# Varying an antibody interface against a Spo0E-like protein

An asparagine near the C-terminus of the target, a Spo0E-like sporulation regulatory protein from Eubacteriales, lies where the heavy-chain binding loops of an antibody Fv converge. Its amide can both give and accept hydrogen bonds, and the surrounding site mixes tyrosines with basic side chains. Every structure and binding effect described here is inferred by computation, not measured.

Target sequence: MINISLTFDEEMKLYTLIKIELRHCIKEKRSYEKKLKKNEISEEWIKSTEHVMRYLDENIKAYKAIYNKLNKK

Starting Fv: VH: QVQLVQSGAEVKKPGSSVKVSCKASGGTFDDQNLHWVRQAPGQGLEWMGGIILLTEDPDYNQRFKGRVTITADESTSTAYMELSSLRSEDTAVYYCARTNPRETFNSPLVYWGQGTLVTVSS VL: DIVMTQTPLSLSVTPGQPASISCRSSQSLVNSHGNTYLHWYLQKPGQSPQLLIYFASNRQSGVPDRFSGSGSGTDFTLKISRVEAEDVGVYYCMQTLYTPPTFGQGTKLEIK

A model of the two together, with the target as the first chain:
């Protein structure tokens, strides 16, 4: 476990970066979900697509936790 | 540029529920946090709850003990506040309000809706 | 809950004269970065609240410079250097450091 102290300016820059990346991950996952539901992913790529979506889920969970902490401070 | 337009006045009976809507325009819907504040006739302002729209993470005033539910629908840029088990003392004007873009949940409320009168009477 | 106490609750002022409204919190409103989470709102008759002062002393865009905020910790003051007719309404202080955010009781300003 690592504890760090951030200045206000550092915290706000981190807040902006986390928001941007979280929004991108959510949008990317939604795009893959739509394609899978419509059968627009070829069979040879379905497994790799599901792997990417699991990676996106892990990132979304982590970024949400950070974003919520930075928001309610 | 940021505008908040709320649903119209409602008259409700004790024990029922009310759901007030708040449609946001101008800017990106999930880029600002949204709060609900009420004002009983002739009384001051009382915070009911708020939501971090991007993560859909609500926070509530415990005074309402689970009677308040705050939700949002990004596709329609609309937030909702539902108050259940209505009592006569819930008669009030209900406001939605938002922070500036890029500001945190604890930032000041800058943009306010026009208010929605909810009257609870038998 | 953080109690926000405003004084006076009612104020009658001759146009052109100064006005001062006090707000006291039951706990310090200063966070770990030194920012003070105390804001002032004006609710004009028949209108929604409007932000005047944020973080104790910063004027919101469009607010005349006759409005000023000061104070730190637990004691805060809103001053109007020369009251005008459009300043009538109810003034509220609000803290947003602790959940739930809480408002003062309001100070009604009237023209004498």
């Amino acid at each position: 476990m690592i504890n760090i102290s951030l200045t206000f300016d550092e915290e706000m820059k981190l807040y902006t970066l986390i928001k941007i990346e979280l929004r991108h991950c959510i949008k990317e996952k939604r795009s893959y979900e739509k394609k899978l539901k419509k059968n627009e992913i070829s069979e040879e790529w379905i497994k790799s697509t599901e792997h990417v979506m699991r990676y996106l889920d892990e990132n979304i969970k982590a970024y949400k936790a950070i974003y919520n902490k930075l928001n309610k401070k | 540029q940021v505008q908040l337009v709320q649903s119209g006045a409602e008259v409700k009976k004790p024990g029922s529920s009310v759901k007030v809507s708040c449609k946001a325009s101008g800017g990106t819907f999930d880029d600002q946090n949204l709060h609900w504040v009420r004002q009983a006739p002739g009384q001051g302002l009382e915070w009911m709850g708020g939501i971090i729209l991007l993560t859909e993470d609500p926070d509530y005033n415990q005074r309402f003990k689970g009677r308040v539910t705050i939700t949002a629908d990004e596709s329609t840029s609309t937030a909702y506040m539902e108050l259940s088990s209505l009592r006569s003392e819930d008669t009030a004007v209900y406001y939605c309000a938002r922070t500036n873009p890029r500001e945190t949940f604890n930032s000041p409320l800058v943009y306010w809706g026009q208010g929605t009168l909810v009257t609870v009477s038998s | 809950d953080i109690v926000m106490t405003q004084t006076p609750l009612s104020l009658s002022v001759t146009p052109g004269q100064p006005a001062s409204i006090s707000c006291r919190s039951s706990q310090s409103l200063v966070n770990s970065h030194g920012n003070t989470y105390l804001h002032w709102y004006l609710q004009k008759p028949g209108q929604s609240p409007q932000l005047l002062i944020y973080f104790a002393s910063n004027r919101q865009s469009g607010v005349p410079d006759r409005f000023s905020g000061s104070g730190s910790g637990t004691d805060f003051t809103l001053k109007i250097s020369r009251v005008e007719a459009e300043d009538v309404g109810v003034y509220y202080c609000m803290q947003t450091l602790y959940t739930p955010p809480t408002f003062g009781q309001g100070t009604k300003l009237e023209i004498k």

Numbering runs sequentially along each chain, without an antibody numbering scheme, and the target asparagine is Asn71. Each candidate is made from and compared with the baseline, the best design so far.

## 1. Heavy-chain T104P and light-chain H33Y

Heavy-chain Thr104, in CDR-H3, rests against target Met12, Tyr15 and Asn71. Light-chain His33, in CDR-L1, contacts target Thr7 and Phe8 and hydrogen-bonds to Glu11. With proline and tyrosine in their respective places, the candidate ranks worse. No reliable binding arrangement emerges. Proline may distort the loop, but the two effects cannot be separated.

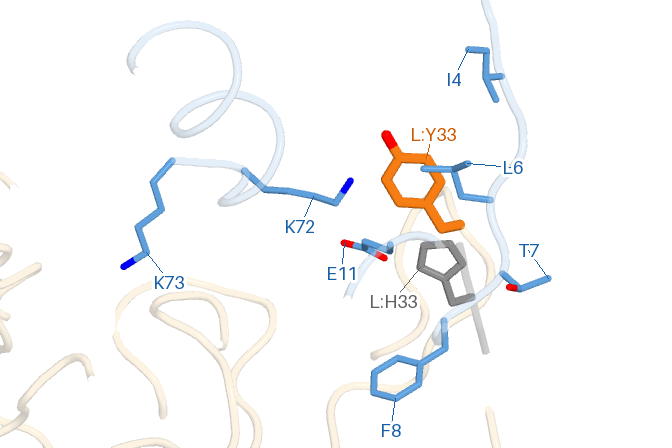
Light-chain H33Y near target Thr7, Phe8 and Glu11, with the old side chain gray, the new one orange and target residues blue. Each close-up shows one of several predicted models, with close polar atoms joined by dashes; a bond that most other predictions lack is treated as absent in the text.

## 2. Heavy-chain N33R

Arginine replaces heavy-chain Asn33, a CDR-H1 residue that hydrogen-bonds to target Asn71. The modelled interface deteriorates, and the placement of the Fv becomes uncertain. A long, charged side chain probably fits poorly where the loops crowd together.

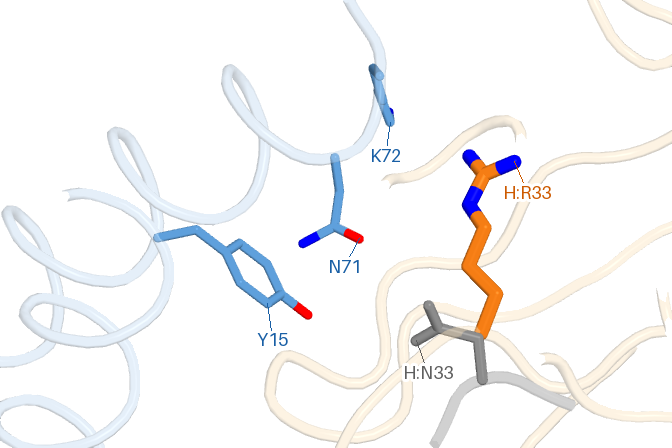
Heavy-chain N33R with target Tyr15, Asn71 and Lys72.

## 3. Heavy-chain R102G

Heavy-chain Arg102, in CDR-H3, only grazes target Met12, Tyr15 and Lys19. Reducing it to glycine improves the modelled interface, and R102G enters the baseline. Glycine has equally faint contact with the same residues, so new contacts do not explain the gain. It may relieve crowding or repulsion near Lys19, or let the loop bend more easily.

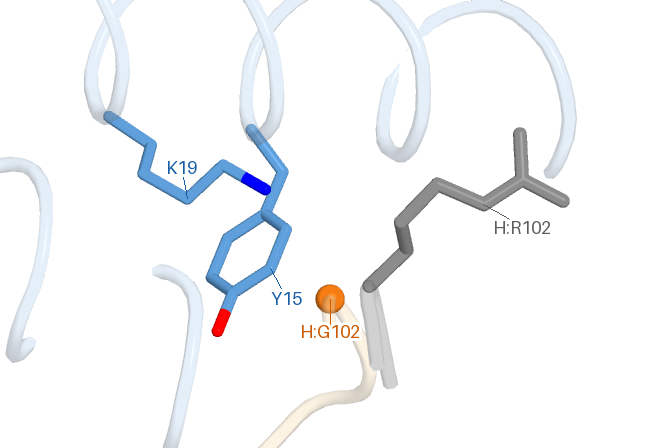
Heavy-chain R102G beside target Tyr15 and Lys19.

## 4. Heavy-chain F105Q and light-chain H33F

Glutamine replaces heavy-chain Phe105 of CDR-H3, which lies against target Asn71 and hydrogen-bonds to it through the loop backbone. Phenylalanine replaces light-chain His33, the partner of target Thr7, Phe8 and Glu11. This candidate ranks far worse and yields no dependable complex. Losing the heavy-chain aromatic ring could be responsible, as could losing the light-chain polar group facing Glu11.

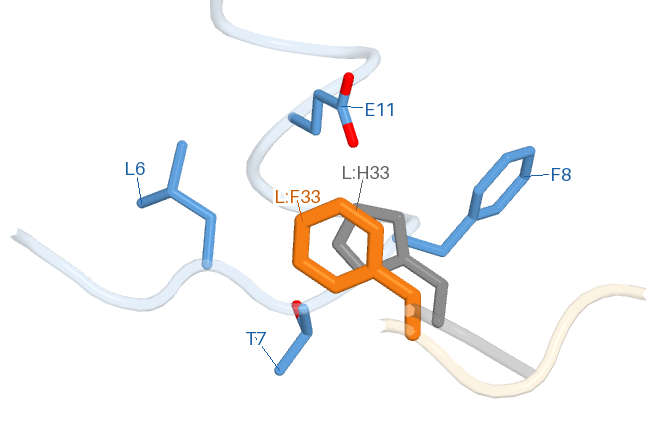
Light-chain H33F with target Leu6, Thr7, Phe8 and Glu11.

## 5. Heavy-chain L54W

Heavy-chain Leu54, in CDR-H2, nestles among target Lys19, Leu22 and Tyr67. With tryptophan there, the modelled interface deteriorates sharply and the Fv has no settled position. Both residues are hydrophobic, so the likely difficulty is fitting a broad, rigid indole into a space suited to leucine.

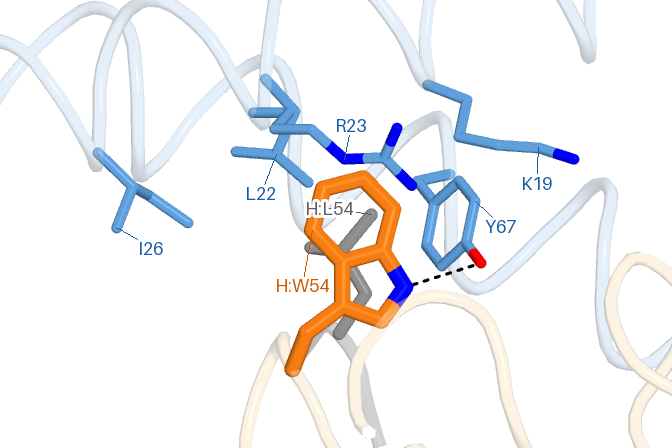
Heavy-chain L54W among target Lys19, Leu22, Arg23, Ile26 and Tyr67.

## 6. Heavy-chain N106K

Lysine replaces heavy-chain Asn106, a CDR-H3 residue in marginal contact with target Asn71 and Lys73. The candidate ranks better and becomes the baseline. Lys106 lies along target Lys72 and Lys73 and hydrogen-bonds to the Lys72 backbone, although heavy-chain Leu54 loses contact with target Lys19. Reach appears to outweigh the proximity of like charges: lysine offers a hydrocarbon stem for packing and an amino group for a backbone carbonyl.

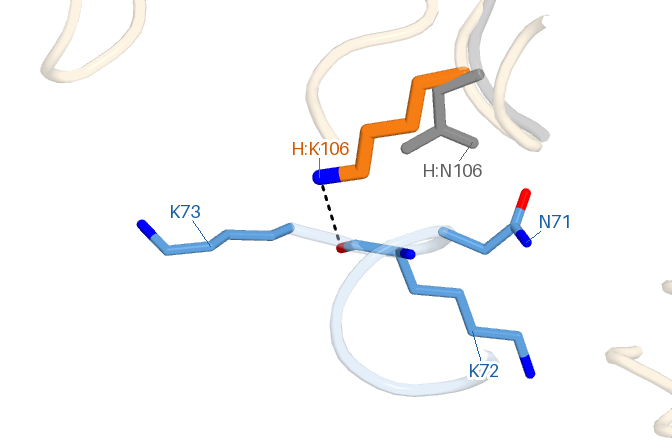
Heavy-chain N106K alongside target Asn71, Lys72 and Lys73.

## 7. Heavy-chain G102L

Heavy-chain Gly102, which scarcely meets target Tyr15 and Lys19, becomes leucine. The result ranks worse, so glycine stays. Leucine does pack against Lys19, and the backbone of heavy-chain Asp31 gains a hydrogen bond to that lysine. These additions do not explain the decline, but glycine's advantage over both leucine and arginine suggests that smallness or flexibility matters here.

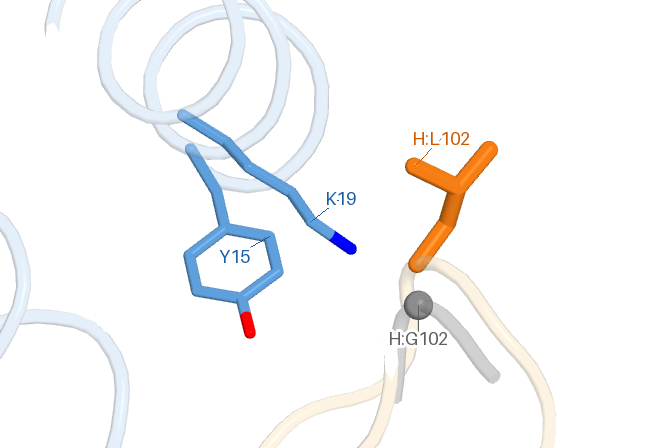
Heavy-chain G102L beside target Tyr15 and Lys19.

## 8. Heavy-chain N33P

Proline replaces heavy-chain Asn33, removing the amide that bonds to target Asn71. The ranking is essentially unchanged, and the baseline keeps asparagine. Proline only brushes Asn71, while heavy-chain Asp59 gains a salt bridge to target Lys72. The original bond thus seems dispensable or compensated. Considered alongside N33R, this suggests that compactness counts for more.

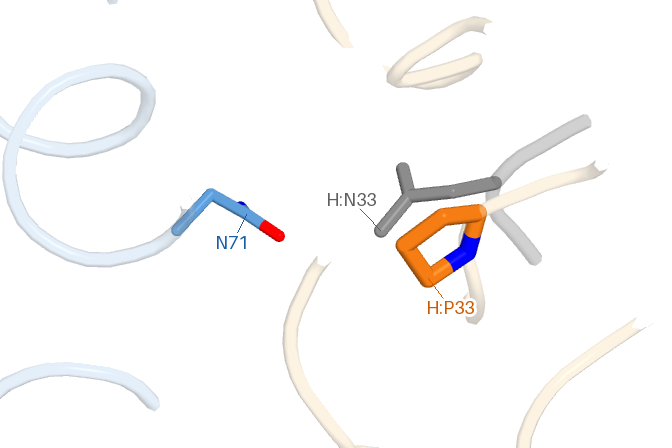
Heavy-chain N33P next to target Asn71.

## 9. Heavy-chain E103L

Heavy-chain Glu103, in CDR-H3, hydrogen-bonds through its backbone to target Tyr15. On substitution with leucine, the modelled interface deteriorates. The backbone bond survives, but heavy-chain Phe105 loses its packing against target Lys72. Glutamate may help indirectly, by supporting the loop's shape or complementing a generally basic site.

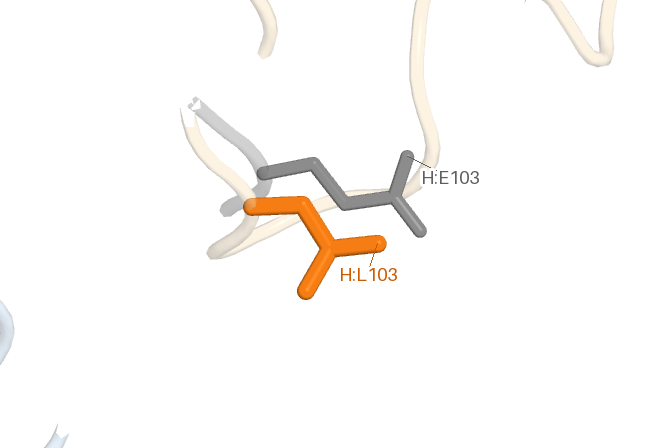
Heavy-chain E103L, with no target residue near enough to draw.

## 10. Heavy-chain D57S and E103V

Serine replaces heavy-chain Asp57 of CDR-H2, which packs against and hydrogen-bonds to target Asn68 and forms a salt bridge with Lys72. Valine replaces heavy-chain Glu103, whose backbone bonds to target Tyr15. Together they rank worse. Serine hardly reaches either partner. Valine keeps the backbone bond, but heavy-chain Phe105 again loses target Lys72. Each substitution removes a negative charge, and either may contribute.

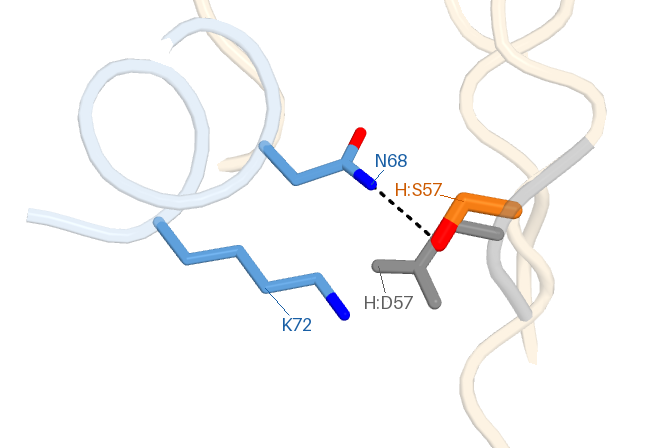
Heavy-chain D57S with target Asn68 and Lys72.

## 11. Heavy-chain F105T

Heavy-chain Phe105 covers target Asn71 and Lys72, and its backbone hydrogen-bonds to Asn71. With threonine instead, the modelled interface deteriorates. Threonine still touches and bonds to Asn71 but no longer packs against Lys72. That target lysine also loses its packing with heavy-chain Ile52 and its hydrogen bond from heavy-chain Lys106, while heavy-chain Leu54 regains target Lys19. The ring plausibly organizes the contacts around Lys72.

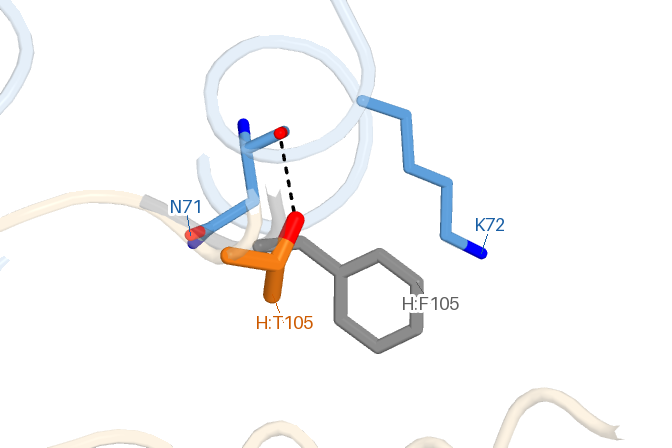
Heavy-chain F105T with target Asn71 and Lys72.

## 12. Heavy-chain T55L

Leucine replaces heavy-chain Thr55 of CDR-H2, which fits against target Lys64, Tyr67 and Asn68 and hydrogen-bonds to Asn68. The candidate ranks far worse and cannot be placed reliably on the target. Leucine is larger and has no hydroxyl, so it probably crowds the helix while giving up a polar contact.

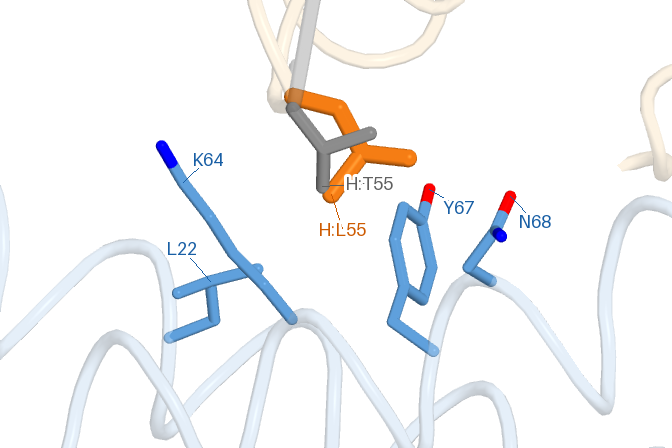
Heavy-chain T55L among target Leu22, Lys64, Tyr67 and Asn68.

## 13. Heavy-chain T55P and F105S

Heavy-chain Thr55, against target Lys64, Tyr67 and Asn68, becomes proline, and heavy-chain Phe105, against target Asn71 and Lys72, becomes serine. The modelled interface deteriorates greatly, leaving no trustworthy contacts to inspect. Proline removes a hydroxyl and constrains the backbone, while serine offers little packing surface. Other substitutions at each position rank worse alone, so both may contribute.

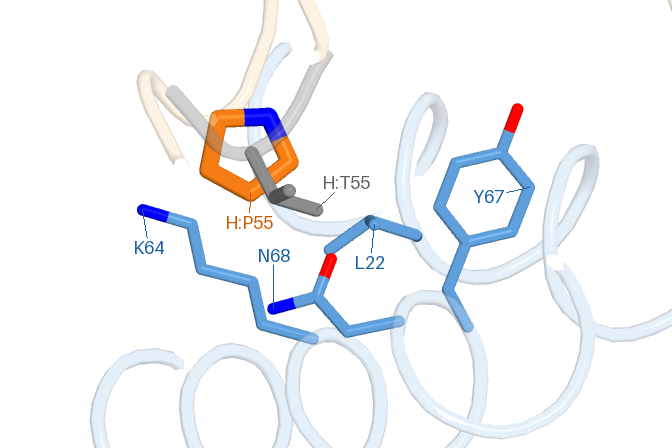
Heavy-chain T55P, overlaid on the earlier design's pose, with target Leu22, Lys64, Tyr67 and Asn68.

## 14. Heavy-chain D31Y and G102A

Tyrosine replaces heavy-chain Asp31 of CDR-H1, which forms salt bridges with target Lys19 and Arg23. Alanine replaces heavy-chain Gly102, which lightly touches target Tyr15 and Lys19. The pair ranks far worse, with no well-defined binding geometry. Lost charge pairing is a plausible cause, although alanine could also restrict CDR-H3.

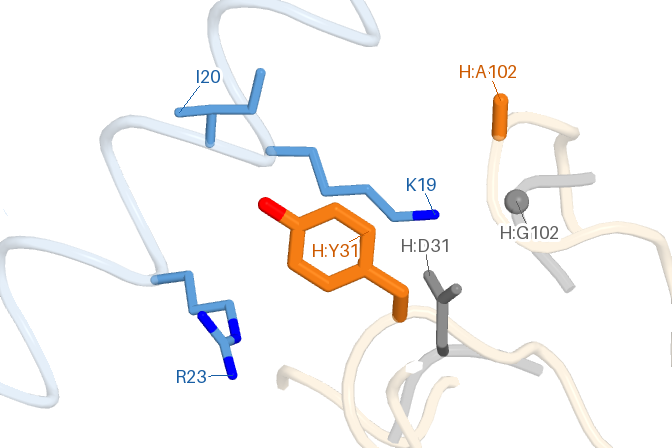
Heavy-chain D31Y and G102A with target Lys19, Ile20 and Arg23.

## 15. Heavy-chain T104R and light-chain H33Y

Arginine replaces heavy-chain Thr104, which contacts target Met12, Tyr15 and Asn71. Tyrosine replaces light-chain His33, which contacts target Thr7, Phe8 and Glu11. The modelled interface improves, and both substitutions join the baseline.

Arg104 keeps threonine's packing partners and adds a salt bridge to target Glu11 and a hydrogen bond to the Leu70 backbone. Tyr33 keeps histidine's contacts, adding packing against target Glu11 and a bond to the Leu6 backbone. Heavy-chain Glu103 loses its bond to target Tyr15. Since H33Y also appears in candidate 1, arginine seems to suit position 104 better than proline, but the backgrounds differ and neither substitution is tested alone.

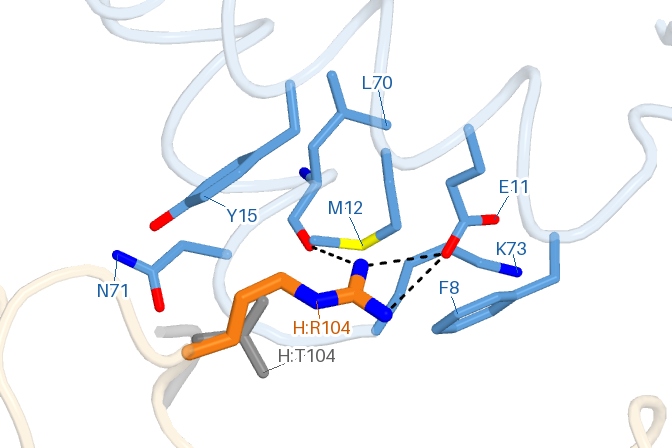
Heavy-chain T104R with target Glu11, Met12, Tyr15, Leu70 and Asn71.

## 16. Heavy-chain T55D and R104T

Heavy-chain Thr55, against target Lys64, Tyr67 and Asn68, becomes aspartate. Heavy-chain Arg104, spanning target Glu11, Met12, Tyr15, Leu70 and Asn71, returns to threonine. This candidate ranks far worse, and its orientation on the target is unresolved. Threonine cannot reproduce arginine's salt bridge, and aspartate may be costly to bury against the helix. Their shares of the decline are unknown.

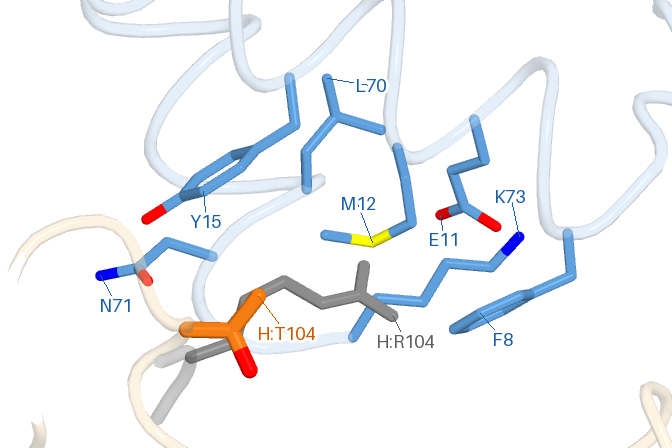
Heavy-chain R104T with target Glu11, Met12, Tyr15, Leu70 and Asn71.

## 17. Heavy-chain Q32G and light-chain Y33H

Glycine replaces heavy-chain Gln32 of CDR-H1, which has no persistent target contact. Light-chain Tyr33, touching target Leu6, Thr7, Phe8 and Glu11, returns to histidine. The candidate ranks better, and both substitutions are carried forward.

Histidine retains all of tyrosine's contacts, and Gly32 merely skims target Tyr67. Elsewhere in the heavy chain, the Asp30 backbone gains a hydrogen bond to target Arg23, Leu54 regains target Lys19, and Asp59 forms a salt bridge with target Lys72, while Lys106 loses its bond to that residue's backbone. Glycine may let neighbouring loops settle differently, though its effect is not isolated.

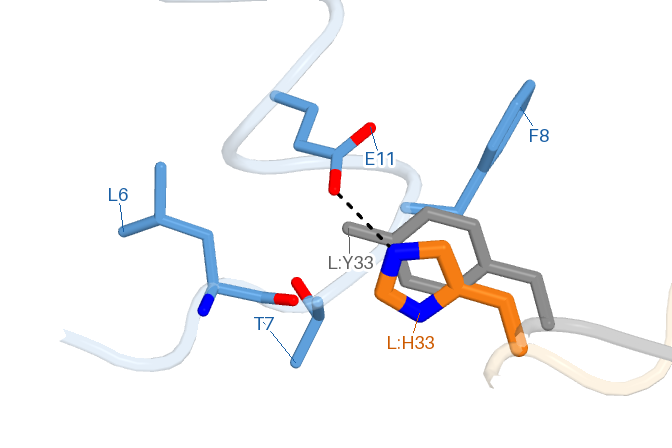
Light-chain Y33H with target Leu6, Thr7, Phe8 and Glu11.

## 18. Light-chain Y37H

Histidine replaces light-chain Tyr37, a CDR-L1 residue in glancing contact with target Phe8. The candidate ranks about level with the baseline, which is retained. Histidine makes no lasting target contact, and heavy-chain Asp30 loses its backbone bond to target Arg23. This peripheral position probably contributes little.

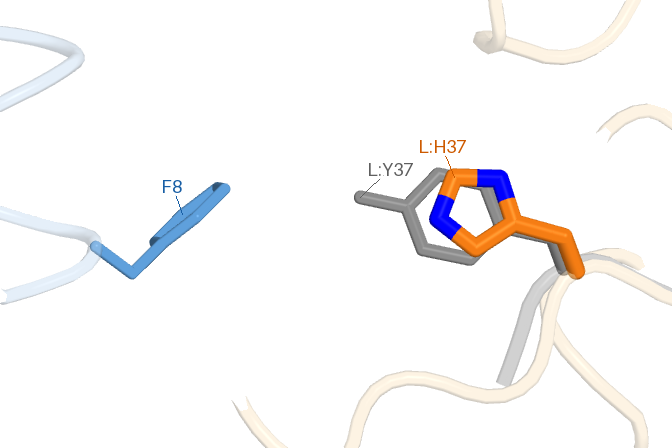
Light-chain Y37H near target Phe8.

## The resulting design

Candidate 17 is the best overall, ranking far better than the start with a confidently predicted interface. It carries heavy-chain Q32G, R102G, T104R and N106K with the starting light chain.

Final Fv: VH: QVQLVQSGAEVKKPGSSVKVSCKASGGTFDDGNLHWVRQAPGQGLEWMGGIILLTEDPDYNQRFKGRVTITADESTSTAYMELSSLRSEDTAVYYCARTNPGERFKSPLVYWGQGTLVTVSS VL: DIVMTQTPLSLSVTPGQPASISCRSSQSLVNSHGNTYLHWYLQKPGQSPQLLIYFASNRQSGVPDRFSGSGSGTDFTLKISRVEAEDVGVYYCMQTLYTPPTFGQGTKLEIK

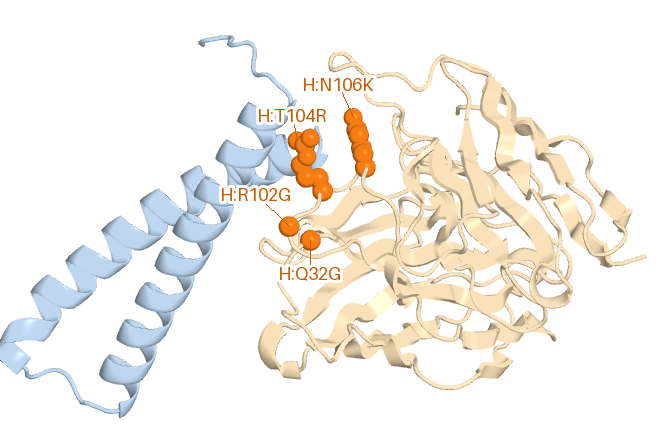
The whole final complex, with the target pale blue, the binder pale orange and side chains that differ from the start as orange spheres.

## What the target asks of a binder

The predictions favor an interface carried mainly by the heavy chain and centred on target Asn71. In CDR-H3, the preferred combination has Arg104 reaching target Glu11, aromatic Phe105 covering target Asn71 and Lys72, and Lys106 lying along target Lys73. In CDR-H2, hydrophobic Ile52 and Leu54 and small, polar Thr55 fit around target Tyr67.

Acidic heavy-chain residues complement the target's basic ones: Asp30 pairs with Arg23, Asp31 with Lys19, Asp57 and Asp59 with Lys72, and framework Glu74 with Arg30, although none of these acids is varied alone. Light-chain His33 supplies a polar ring facing target Glu11. The models also prefer glycine at heavy-chain position 102, possibly glycine at 32, and glutamate at 103, whose backbone bond to target Tyr15 is present in the final model.

In the heavy chain, the predictions argue against arginine at 33, tryptophan at 54, leucine at 55, large side chains at 102, hydrophobic replacements at 103 and loss of the ring at 105. Added bulk is expected to help binding only where there is room for it and a suitable partner within reach.